Engineer: The target is an inhibitor I9 domain-containing protein from Mucoromycotina.

Target sequence: MSSSYIVTFKKGTPQEIIDAEAKKVEETGATITHRYNSAIHGYAVSVPDSIVSSLSLANEHVDGVEADGEVSTLGQSLLQ

Starting antibody Fv, with each chain numbered sequentially: VH: EVQLVESGGVLVKPGGSLKLSCAASGFLFYYSKLSWVRQTPEKRLEWVATIAVGGLGTYYTDDVKGRFTVSRDNARNNLFLQMSHLRSEDTGIYYCSRPPRRLMTIFWGRGTTLTVSS VL: DIQMTQSPTSLSVSVGETVTITCRISENIDNELAWYQQKEGKSPQLLVYAASNLADGVPSRFSGSGSGTQYSLKINSLQSEDFGNYYCQHLGNDTLTFGGGTKVEIK

Backbone model:
């Protein structure tokens, strides 16, 4: 099972930083499902339950992370 | 549903200290930027402090730097504002808020009232 | 620091009149401006975000406009439930800035 999140970066964050973070996130086993580079900058990511407890989507460049649709019970409990 | 509930506001004498709390639910607390905003008796709205995602940064309006500390307890979904050296101009209603993101929904608590008076 | 000047400070108007409130900002904020309404005893409520988008449930008599350093909130055919305080707000990366507020009273 997987849950989806939207990761939004602070205004003015260079694209190469966003791309590097997306690559790091994919290397953990999560899947980038969409990239935003217009009104918001960031990406949508699908995170398997198996890695959700060991993955952090936050860093100093991240403005926020929101759930995108239904989040599994495990995903909700470990991220809230 | 998103809920933000402030508490801890009381009457305090000038120079005193107080800690405000904000209990949060209904959203990804760890991954949310959170702010304190106050409303003066003159009905002005003033930003006080912001704490970034996961507590990875704190930001303050100049007026409160060195006197106020914003913090979060991510395990209990609580936001705090520790205040010291309180002045009469700190009197007001203190709201915690989640600033808008993608869908621009700002959530405001009901507020807690601080009075700083002799 | 960004400075925001909201005008007028107060208005006394009759039901059915059109009201315009203006917010001037000391630098270009690229339409990252919101408008709030606050009724007595309540928390502020969002009316407009990103300069011109109405929030869900806000009547179409409200509209936002402007760009750069000057923005306006317009209330066409003001209703009795529209009295209260109005605020413009800029959302920076890690800061919030508010206008001084406008009190709208029904004459």
């Amino acid at each position: 099972m997987s849950s989806s999140y939207i990761v939004t970066f602070k205004k003015g964050t260079p694209q190469e930083i966003i791309d590097a973070e997306a690559k790091k996130v994919e290397e953990t086993g999560a899947t980038i499902t969409h990239r935003y580079n217009s009104a918001i900058h960031g990406y949508a990511v699908s995170v398997p339950d198996s890695i959700v407890s060991s993955l952090s989507l936050a860093n100093e460049h991240v403005d926020g992370v929101e759930a995108d649709g239904e989040v599994s019970t495990l995903g909700q409990s470990l991220l809230q | 549903e998103v809920q933000l509930v402030e508490s801890g506001g009381v009457l305090v004498k000038p120079g005193g200290s107080l800690k405000l709390s904000c209990a949060a639910s209904g959203f990804l607390f760890y991954y949310s930027k959170l702010s304190w905003v106050r409303q003066t008796p003159e009905k002005r709205l003033e930003w006080v402090a912001t704490i970034a995602v996961g507590g990875l940064g704190t930001y303050y309006t100049d007026d409160v730097k060195g006197r106020f500390t914003v913090s979060r307890d991510n395990a209990r979904n609580n936001l705090f504002l520790q205040m010291s050296h309180l002045r009469s101009e700190d009197t007001g209603i203190y709201y915690c808020s989640r600033p808008p993101r993608r869908l621009m929904t700002i959530f405001w608590g009901r507020g807690t009232t601080l009075t700083v008076s002799s | 620091d960004i400075q925001m000047t909201q005008s007028p400070t107060s208005l006394s108007v009759s039901v059915g009149e059109t009201v315009t409130i203006t917010c001037r900002i000391s630098e270009n904020i690229d339409n990252e401006l919101a408008w709030y309404q606050q009724k007595e005893g309540k928390s502020p409520q969002l009316l407009v975000y990103a300069a011109s988008n109405l929030a869900d449930g806000v009547p179409s008599r409200f509209s936002g406009s402007g760009s750069g350093t000057q923005y306006s909130l317009k209330i066409n055919s003001l209703q009795s439930e529209d009295f209260g305080n109005y605020y413009c707000q800029h959302l920076g990366n890690d800061t919030l800035t508010f206008g001084g507020g406008t009190k709208v009273e029904i004459k």

Analyst: All structures and binding changes here are computed predictions, not measurements.

Engineer: The first candidate combines H:Phe27Ser, H:Lys33Asn, H:Leu56Ser and L:Asn93Trp. How does it fare?

Analyst: It is a large predicted loss, and the pose is different. H: and L: mark the antibody's heavy and light chains; unprefixed residues are the target's. H:Lys33's salt bridge with Asp63 gives way to hydrogen bonding with Glu66, while H:Ser56 bonds to Asp63. L:Trp93 leaves Lys10 and Lys11 for Ile6, Thr8 and Ile40. No mutation can be blamed individually.

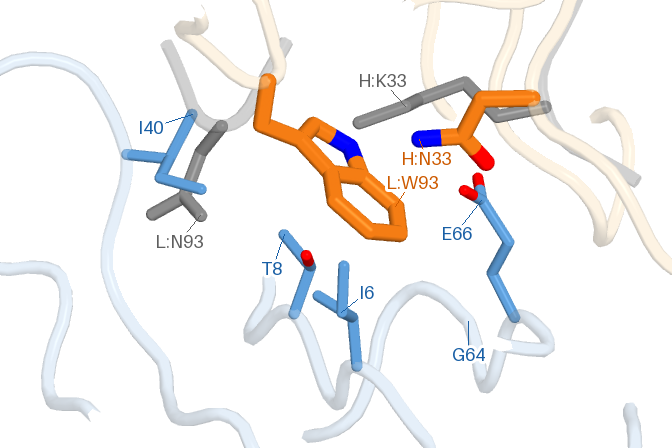
L:Asn93Trp and H:Lys33Asn near Ile6, Thr8, Ile40 and Glu66, with the old binder laid onto the new pose (old side chains gray, new orange, target blue). Only one of the repeated predictions is pictured each time, with dashes for its possible hydrogen bonds; only those that persist from model to model count as bonds in the text.

Engineer: What about L:Asn93Asp alone?

Analyst: That is predicted to be harmful. Aspartate keeps the contacts with Lys10 and Lys11, including the hydrogen bond to Lys11's backbone, but puts negative charge near Asp63. Repulsion may be the cost in this setting.

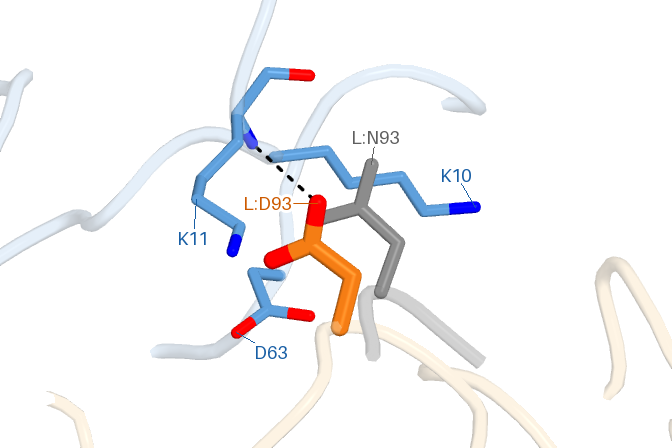
L:Asn93Asp with Lys10, Lys11 and Asp63.

Engineer: And H:Arg101Phe, in CDR-H3?

Analyst: A predicted gain, so it becomes the running best. Arginine lay against Asp63 and Gly64, hydrogen-bonding to Asp63's backbone. Phenylalanine only grazes Thr8 and Asp63, while H:Leu103 gains contact with Glu66. The loop may sit better, but these contacts don't clearly explain the gain.

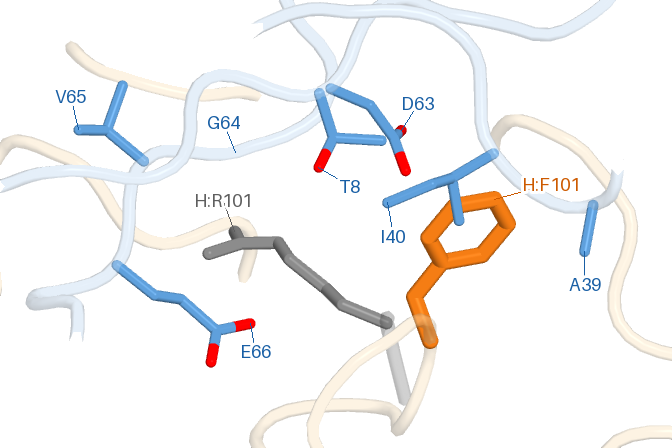
H:Arg101Phe amid Thr8, Asp63, Gly64 and Glu66.

Engineer: Onto that go H:Tyr31Asp, H:Lys33Arg, H:Thr105Gln and L:Ile29Glu.

Analyst: They are predicted to be very harmful, and no reliable pose emerges. H:Tyr31 had rested against Leu57, Ala58 and Val65 and hydrogen-bonded to the target backbone. A small, charged aspartate plausibly suits that nonpolar patch poorly, though the other mutations may contribute.

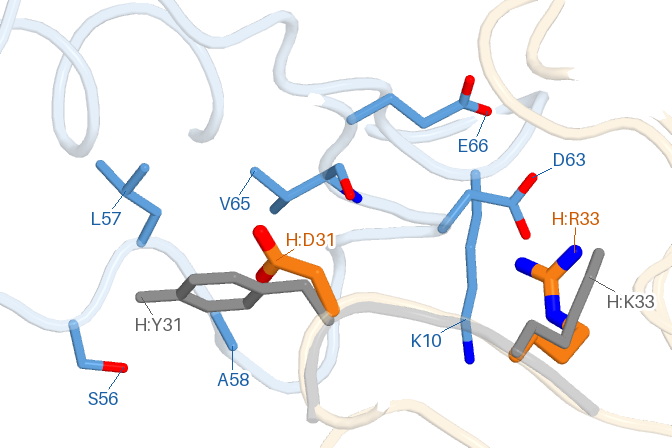
H:Tyr31Asp and H:Lys33Arg laid onto the earlier pose, near Leu57, Ala58, Asp63 and Val65.

Engineer: How about H:Leu28Ile, H:Lys33Arg, H:Phe101Arg and L:Asn93Asp?

Analyst: The predicted loss is large. The pose shifts, and H:Ile28 touches Glu66 and Leu79, giving up leucine's hold on Tyr5 and Ala67. H:Arg33 keeps the Asp63 salt bridge and H:Arg101 forms one with Glu66, yet these don't rescue it. The set also reverses the earlier gain and includes a mutation unfavorable alone.

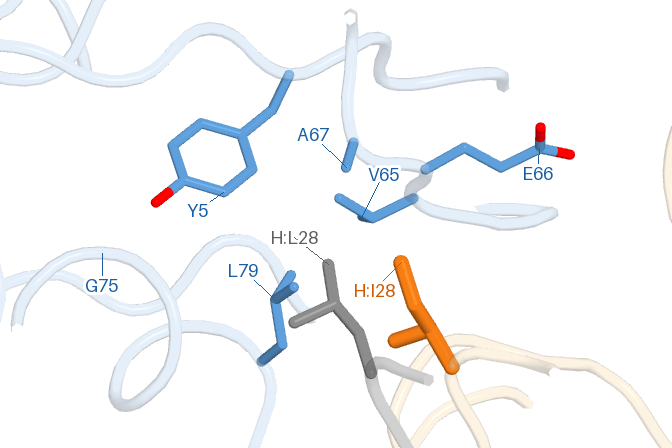
H:Leu28Ile with Tyr5, Glu66, Ala67 and Leu79.

Engineer: Next come H:Phe27Trp, H:Leu28Gln, H:Phe29Leu and L:Asp30Val.

Analyst: Together they bring a heavy predicted loss, with no dependable pose. They replace H:Leu28's nonpolar side chain and remove L:Asp30's salt bridge with Lys11. Neither phenylalanine touched the target steadily, though both might support CDR-H1's shape.

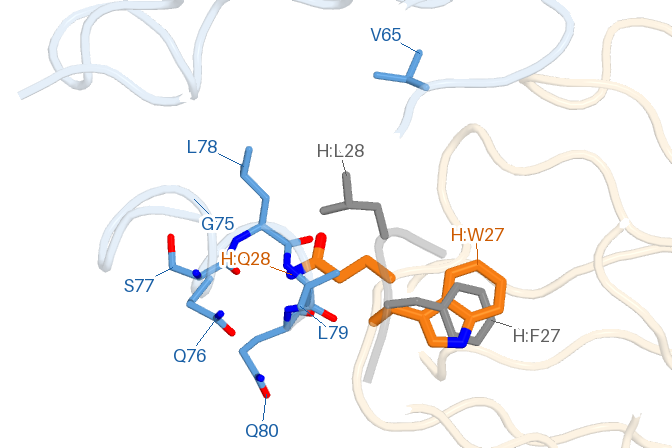
H:Leu28Gln and H:Phe27Trp laid onto the earlier pose, near Val65 and Leu79.

Engineer: What happens with H:Phe27Leu, H:Leu28Ile, H:Arg102Trp and L:Glu32Gln?

Analyst: That candidate is predicted to be harmful. H:Trp102 spreads across Thr8, Ile40, Glu66 and Leu79, where arginine met Ile6 and Ile40. But H:Ile28 loses Glu66, and neutral L:Gln32 cannot keep the salt bridge with Lys11. Those losses may outweigh the wider contact.

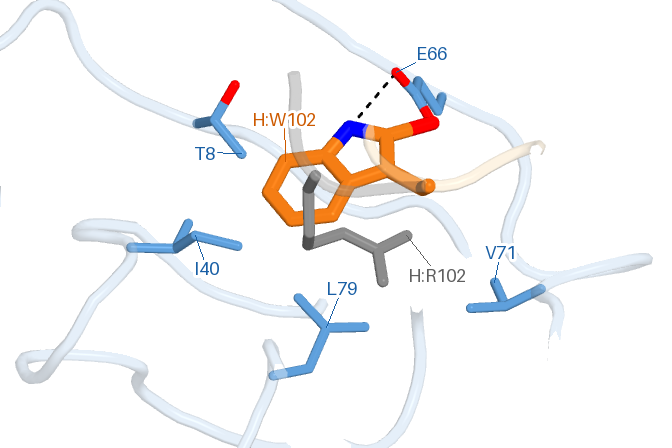
H:Arg102Trp near Thr8, Ile40, Glu66 and Leu79, with the old binder laid onto the new pose.

Engineer: And H:Arg102Val by itself?

Analyst: It is predicted to be harmless, with no clear gain, so it isn't kept. Valine retains Ile40 and lets go of Ile6, suggesting that arginine's length and charge add little here.

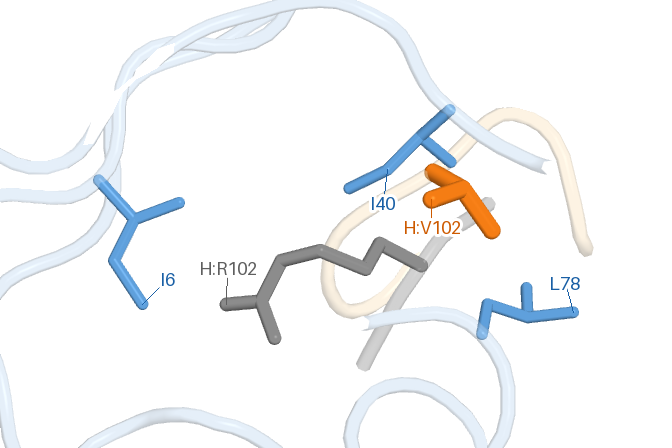
H:Arg102Val with Ile6 and Ile40.

Engineer: Consider H:Leu28Lys, H:Tyr31Phe, H:Arg98Met and H:Phe101Leu.

Analyst: These are predicted to be strongly harmful. H:Lys28 moves toward Gly69, Glu70 and Val71. H:Phe31 finds nonpolar partners, including Tyr5 and Ala67, but loses Leu57, Ala58 and the hydrogen bonds to the backbone. L:Asp30's bridge to Lys11 also goes. Displacing CDR-H1 seems costly even when new contacts form.

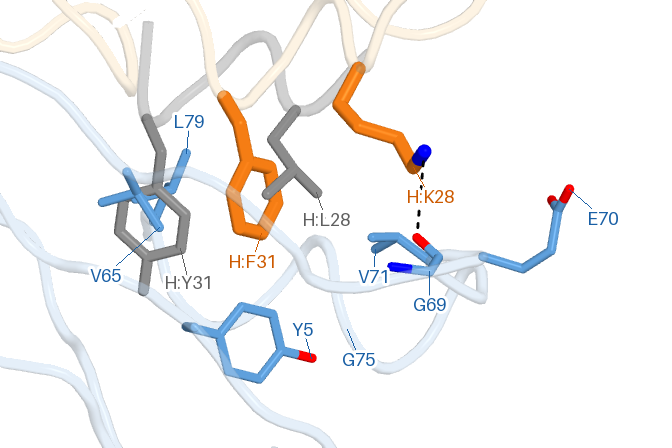
H:Tyr31Phe and H:Leu28Lys with Tyr5, Val65, Gly69, Glu70 and Val71.

Engineer: What does H:Pro100Arg do?

Analyst: It is predicted to be helpful and joins the running best. Proline had no steady contact, and arginine only brushes Glu66. The pose shifts, with H:Leu28 trading Ala67 for Val65 and H:Lys33 settling against Asp63. Positive charge near Glu66, or a loop freed from proline's constraint, could explain the gain.

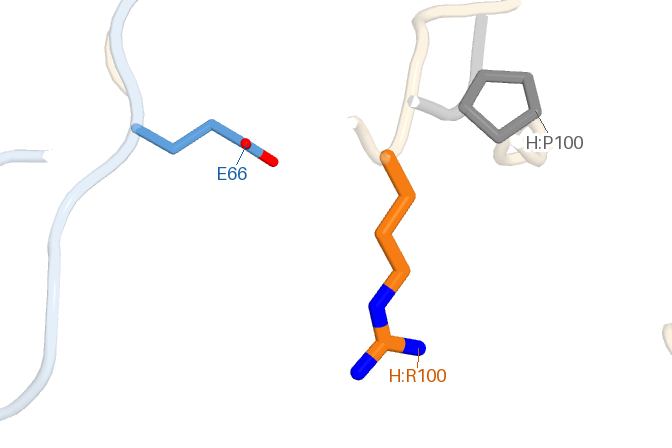
H:Pro100Arg beside Glu66.

Engineer: Now add H:Pro99Leu, H:Arg102Val, H:Thr105Ala and L:Asn93Asp.

Analyst: The result is a predicted gain, and all four carry forward. H:Val102 meets Glu66, replacing arginine's Ile6 contact and its salt bridge with Asp68 in the preceding pose. H:Leu99 and H:Ala105 make no steady contact, but the pose shifts, H:Arg98 pairs with Glu70 and H:Leu28 regains Ala67. L:Asp93 still sits near Asp63, so its earlier penalty may be outweighed or depend on context. Credit belongs to the combination.

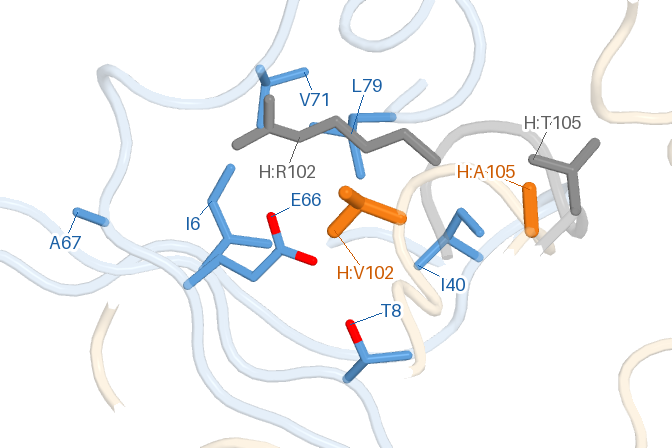
H:Arg102Val and H:Thr105Ala, with Ile6, Glu66 and Ala67.

Engineer: What about the framework mutation L:Tyr49Asp?

Analyst: A large predicted loss. Tyrosine lay against Leu74 and Leu78 on a target helix and hydrogen-bonded to the backbone of Leu74 and Gly75. Aspartate keeps only the Leu74 contact. It is probably too short for those bonds and too polar for the leucines.

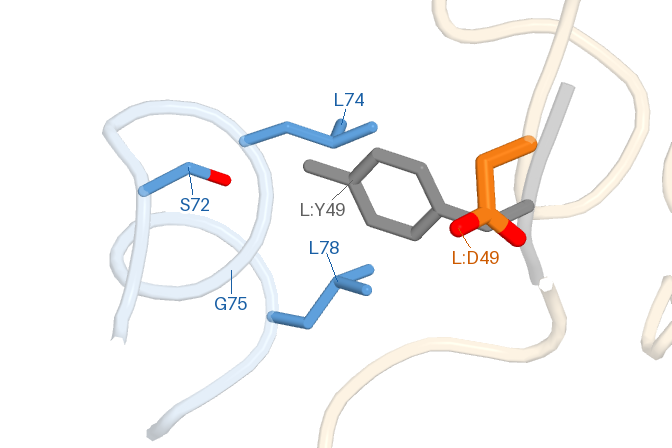
L:Tyr49Asp with Leu74, Gly75 and Leu78.

Engineer: And L:Asp56Ser, in CDR-L2?

Analyst: It is predicted to be harmless but no better, so the running best stands. Aspartate skimmed Ser72, and serine skims Leu74. New contacts elsewhere, H:Tyr59 with Lys10 and H:Val102 with Ile6, bring no clear benefit.

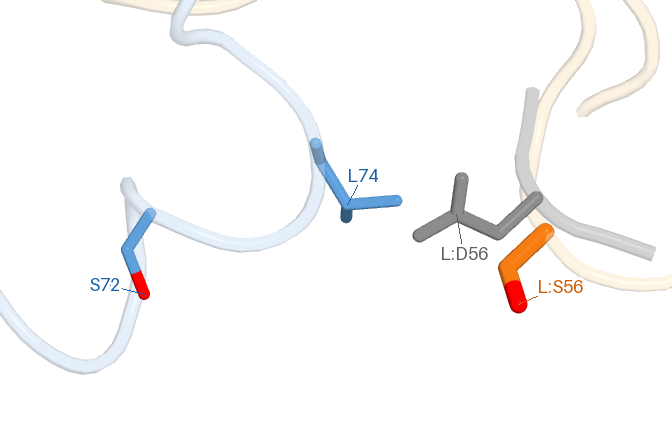
L:Asp56Ser near Ser72 and Leu74.

Engineer: Does L:Asp56Glu differ?

Analyst: It too is predicted to be neutral and isn't kept. The longer acid makes only glancing contact with Leu74. This position appears too peripheral for modest changes in length or charge to matter.

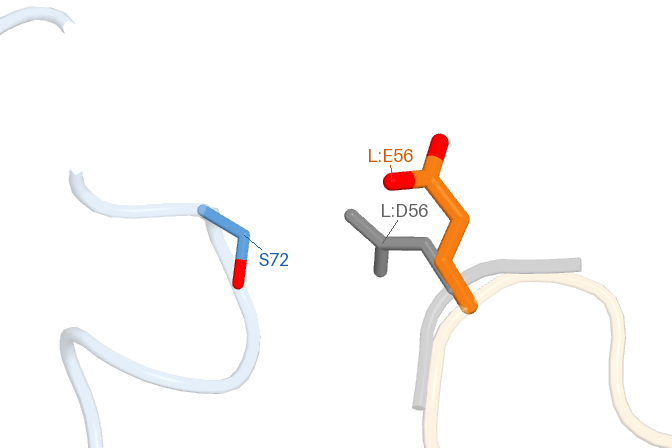
L:Asp56Glu near Ser72.

Engineer: How do H:Leu28Ser, H:Met104Trp, L:Glu32Trp and L:Asp93Glu fare?

Analyst: They amount to a predicted loss. H:Ser28 abandons Tyr5, Glu66 and Ala67, and H:Trp104 loses methionine's contact with Ala39. L:Trp32 reaches Ala39 and Leu78 but sacrifices the Lys11 salt bridge. L:Glu93 keeps most of aspartate's contacts, while L:Asp94 loses its bridge to Lys10. Weaker packing and charge pairing could both contribute.

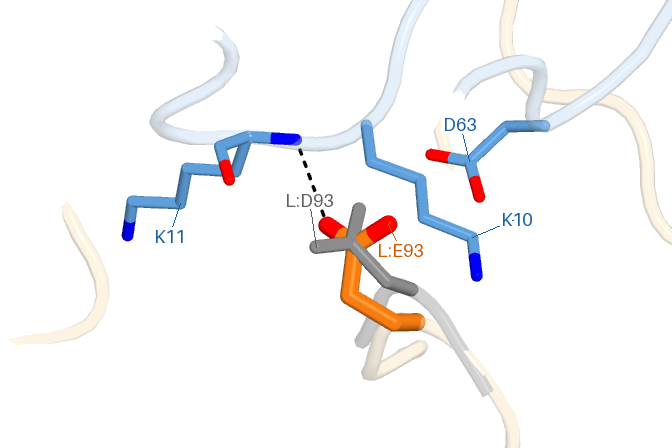
L:Asp93Glu with Lys10, Lys11 and Asp63.

Engineer: Which design is best overall?

Analyst: The one carrying H:Pro99Leu, H:Pro100Arg, H:Arg101Phe, H:Arg102Val, H:Thr105Ala and L:Asn93Asp. It is a large predicted gain over the start, with a confidently modelled interface.

Final sequence: VH: EVQLVESGGVLVKPGGSLKLSCAASGFLFYYSKLSWVRQTPEKRLEWVATIAVGGLGTYYTDDVKGRFTVSRDNARNNLFLQMSHLRSEDTGIYYCSRLRFVLMAIFWGRGTTLTVSS VL: DIQMTQSPTSLSVSVGETVTITCRISENIDNELAWYQQKEGKSPQLLVYAASNLADGVPSRFSGSGSGTQYSLKINSLQSEDFGNYYCQHLGDDTLTFGGGTKVEIK

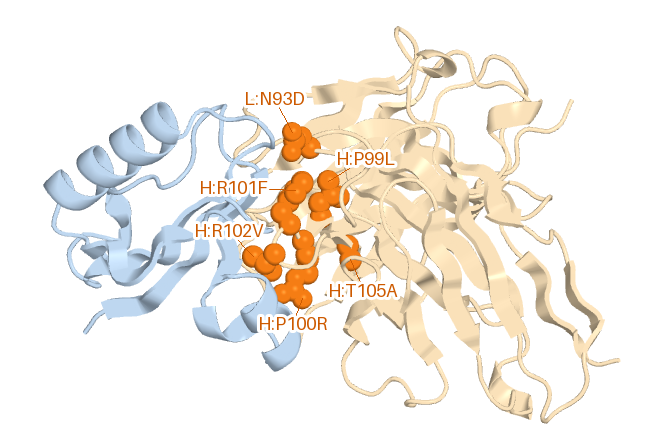
The final complex, with the target pale blue, the binder pale orange and side chains that differ from the start as orange spheres.

Engineer: What does this target want from a binder?

Analyst: The predictions favor nonpolar contact and hydrogen bonds to the backbone, supported by matched charges. L:Tyr49 against Leu74 and Leu78 has the clearest support. H:Leu28 against Tyr5 and Ala67, and H:Tyr31 against Leu57, Ala58 and Val65, also look worth keeping, though they were only changed in groups.

The target's acids suit basic partners: H:Lys33 for Asp63, and H:Arg98 and H:Arg100 around Glu66 and Glu70. Its Lys10 and Lys11 suit the acids L:Asp30, L:Glu32 and L:Asp94. In CDR-H3, phenylalanine is favored over arginine at H:101, and valine suffices at H:102.

The predictions argue against an acid at L:49, displacing CDR-H1, or trading the salt bridges to Lys11 for bulk. Extra negative charge near Asp63 calls for caution, since L:Asp93 came through only in combination.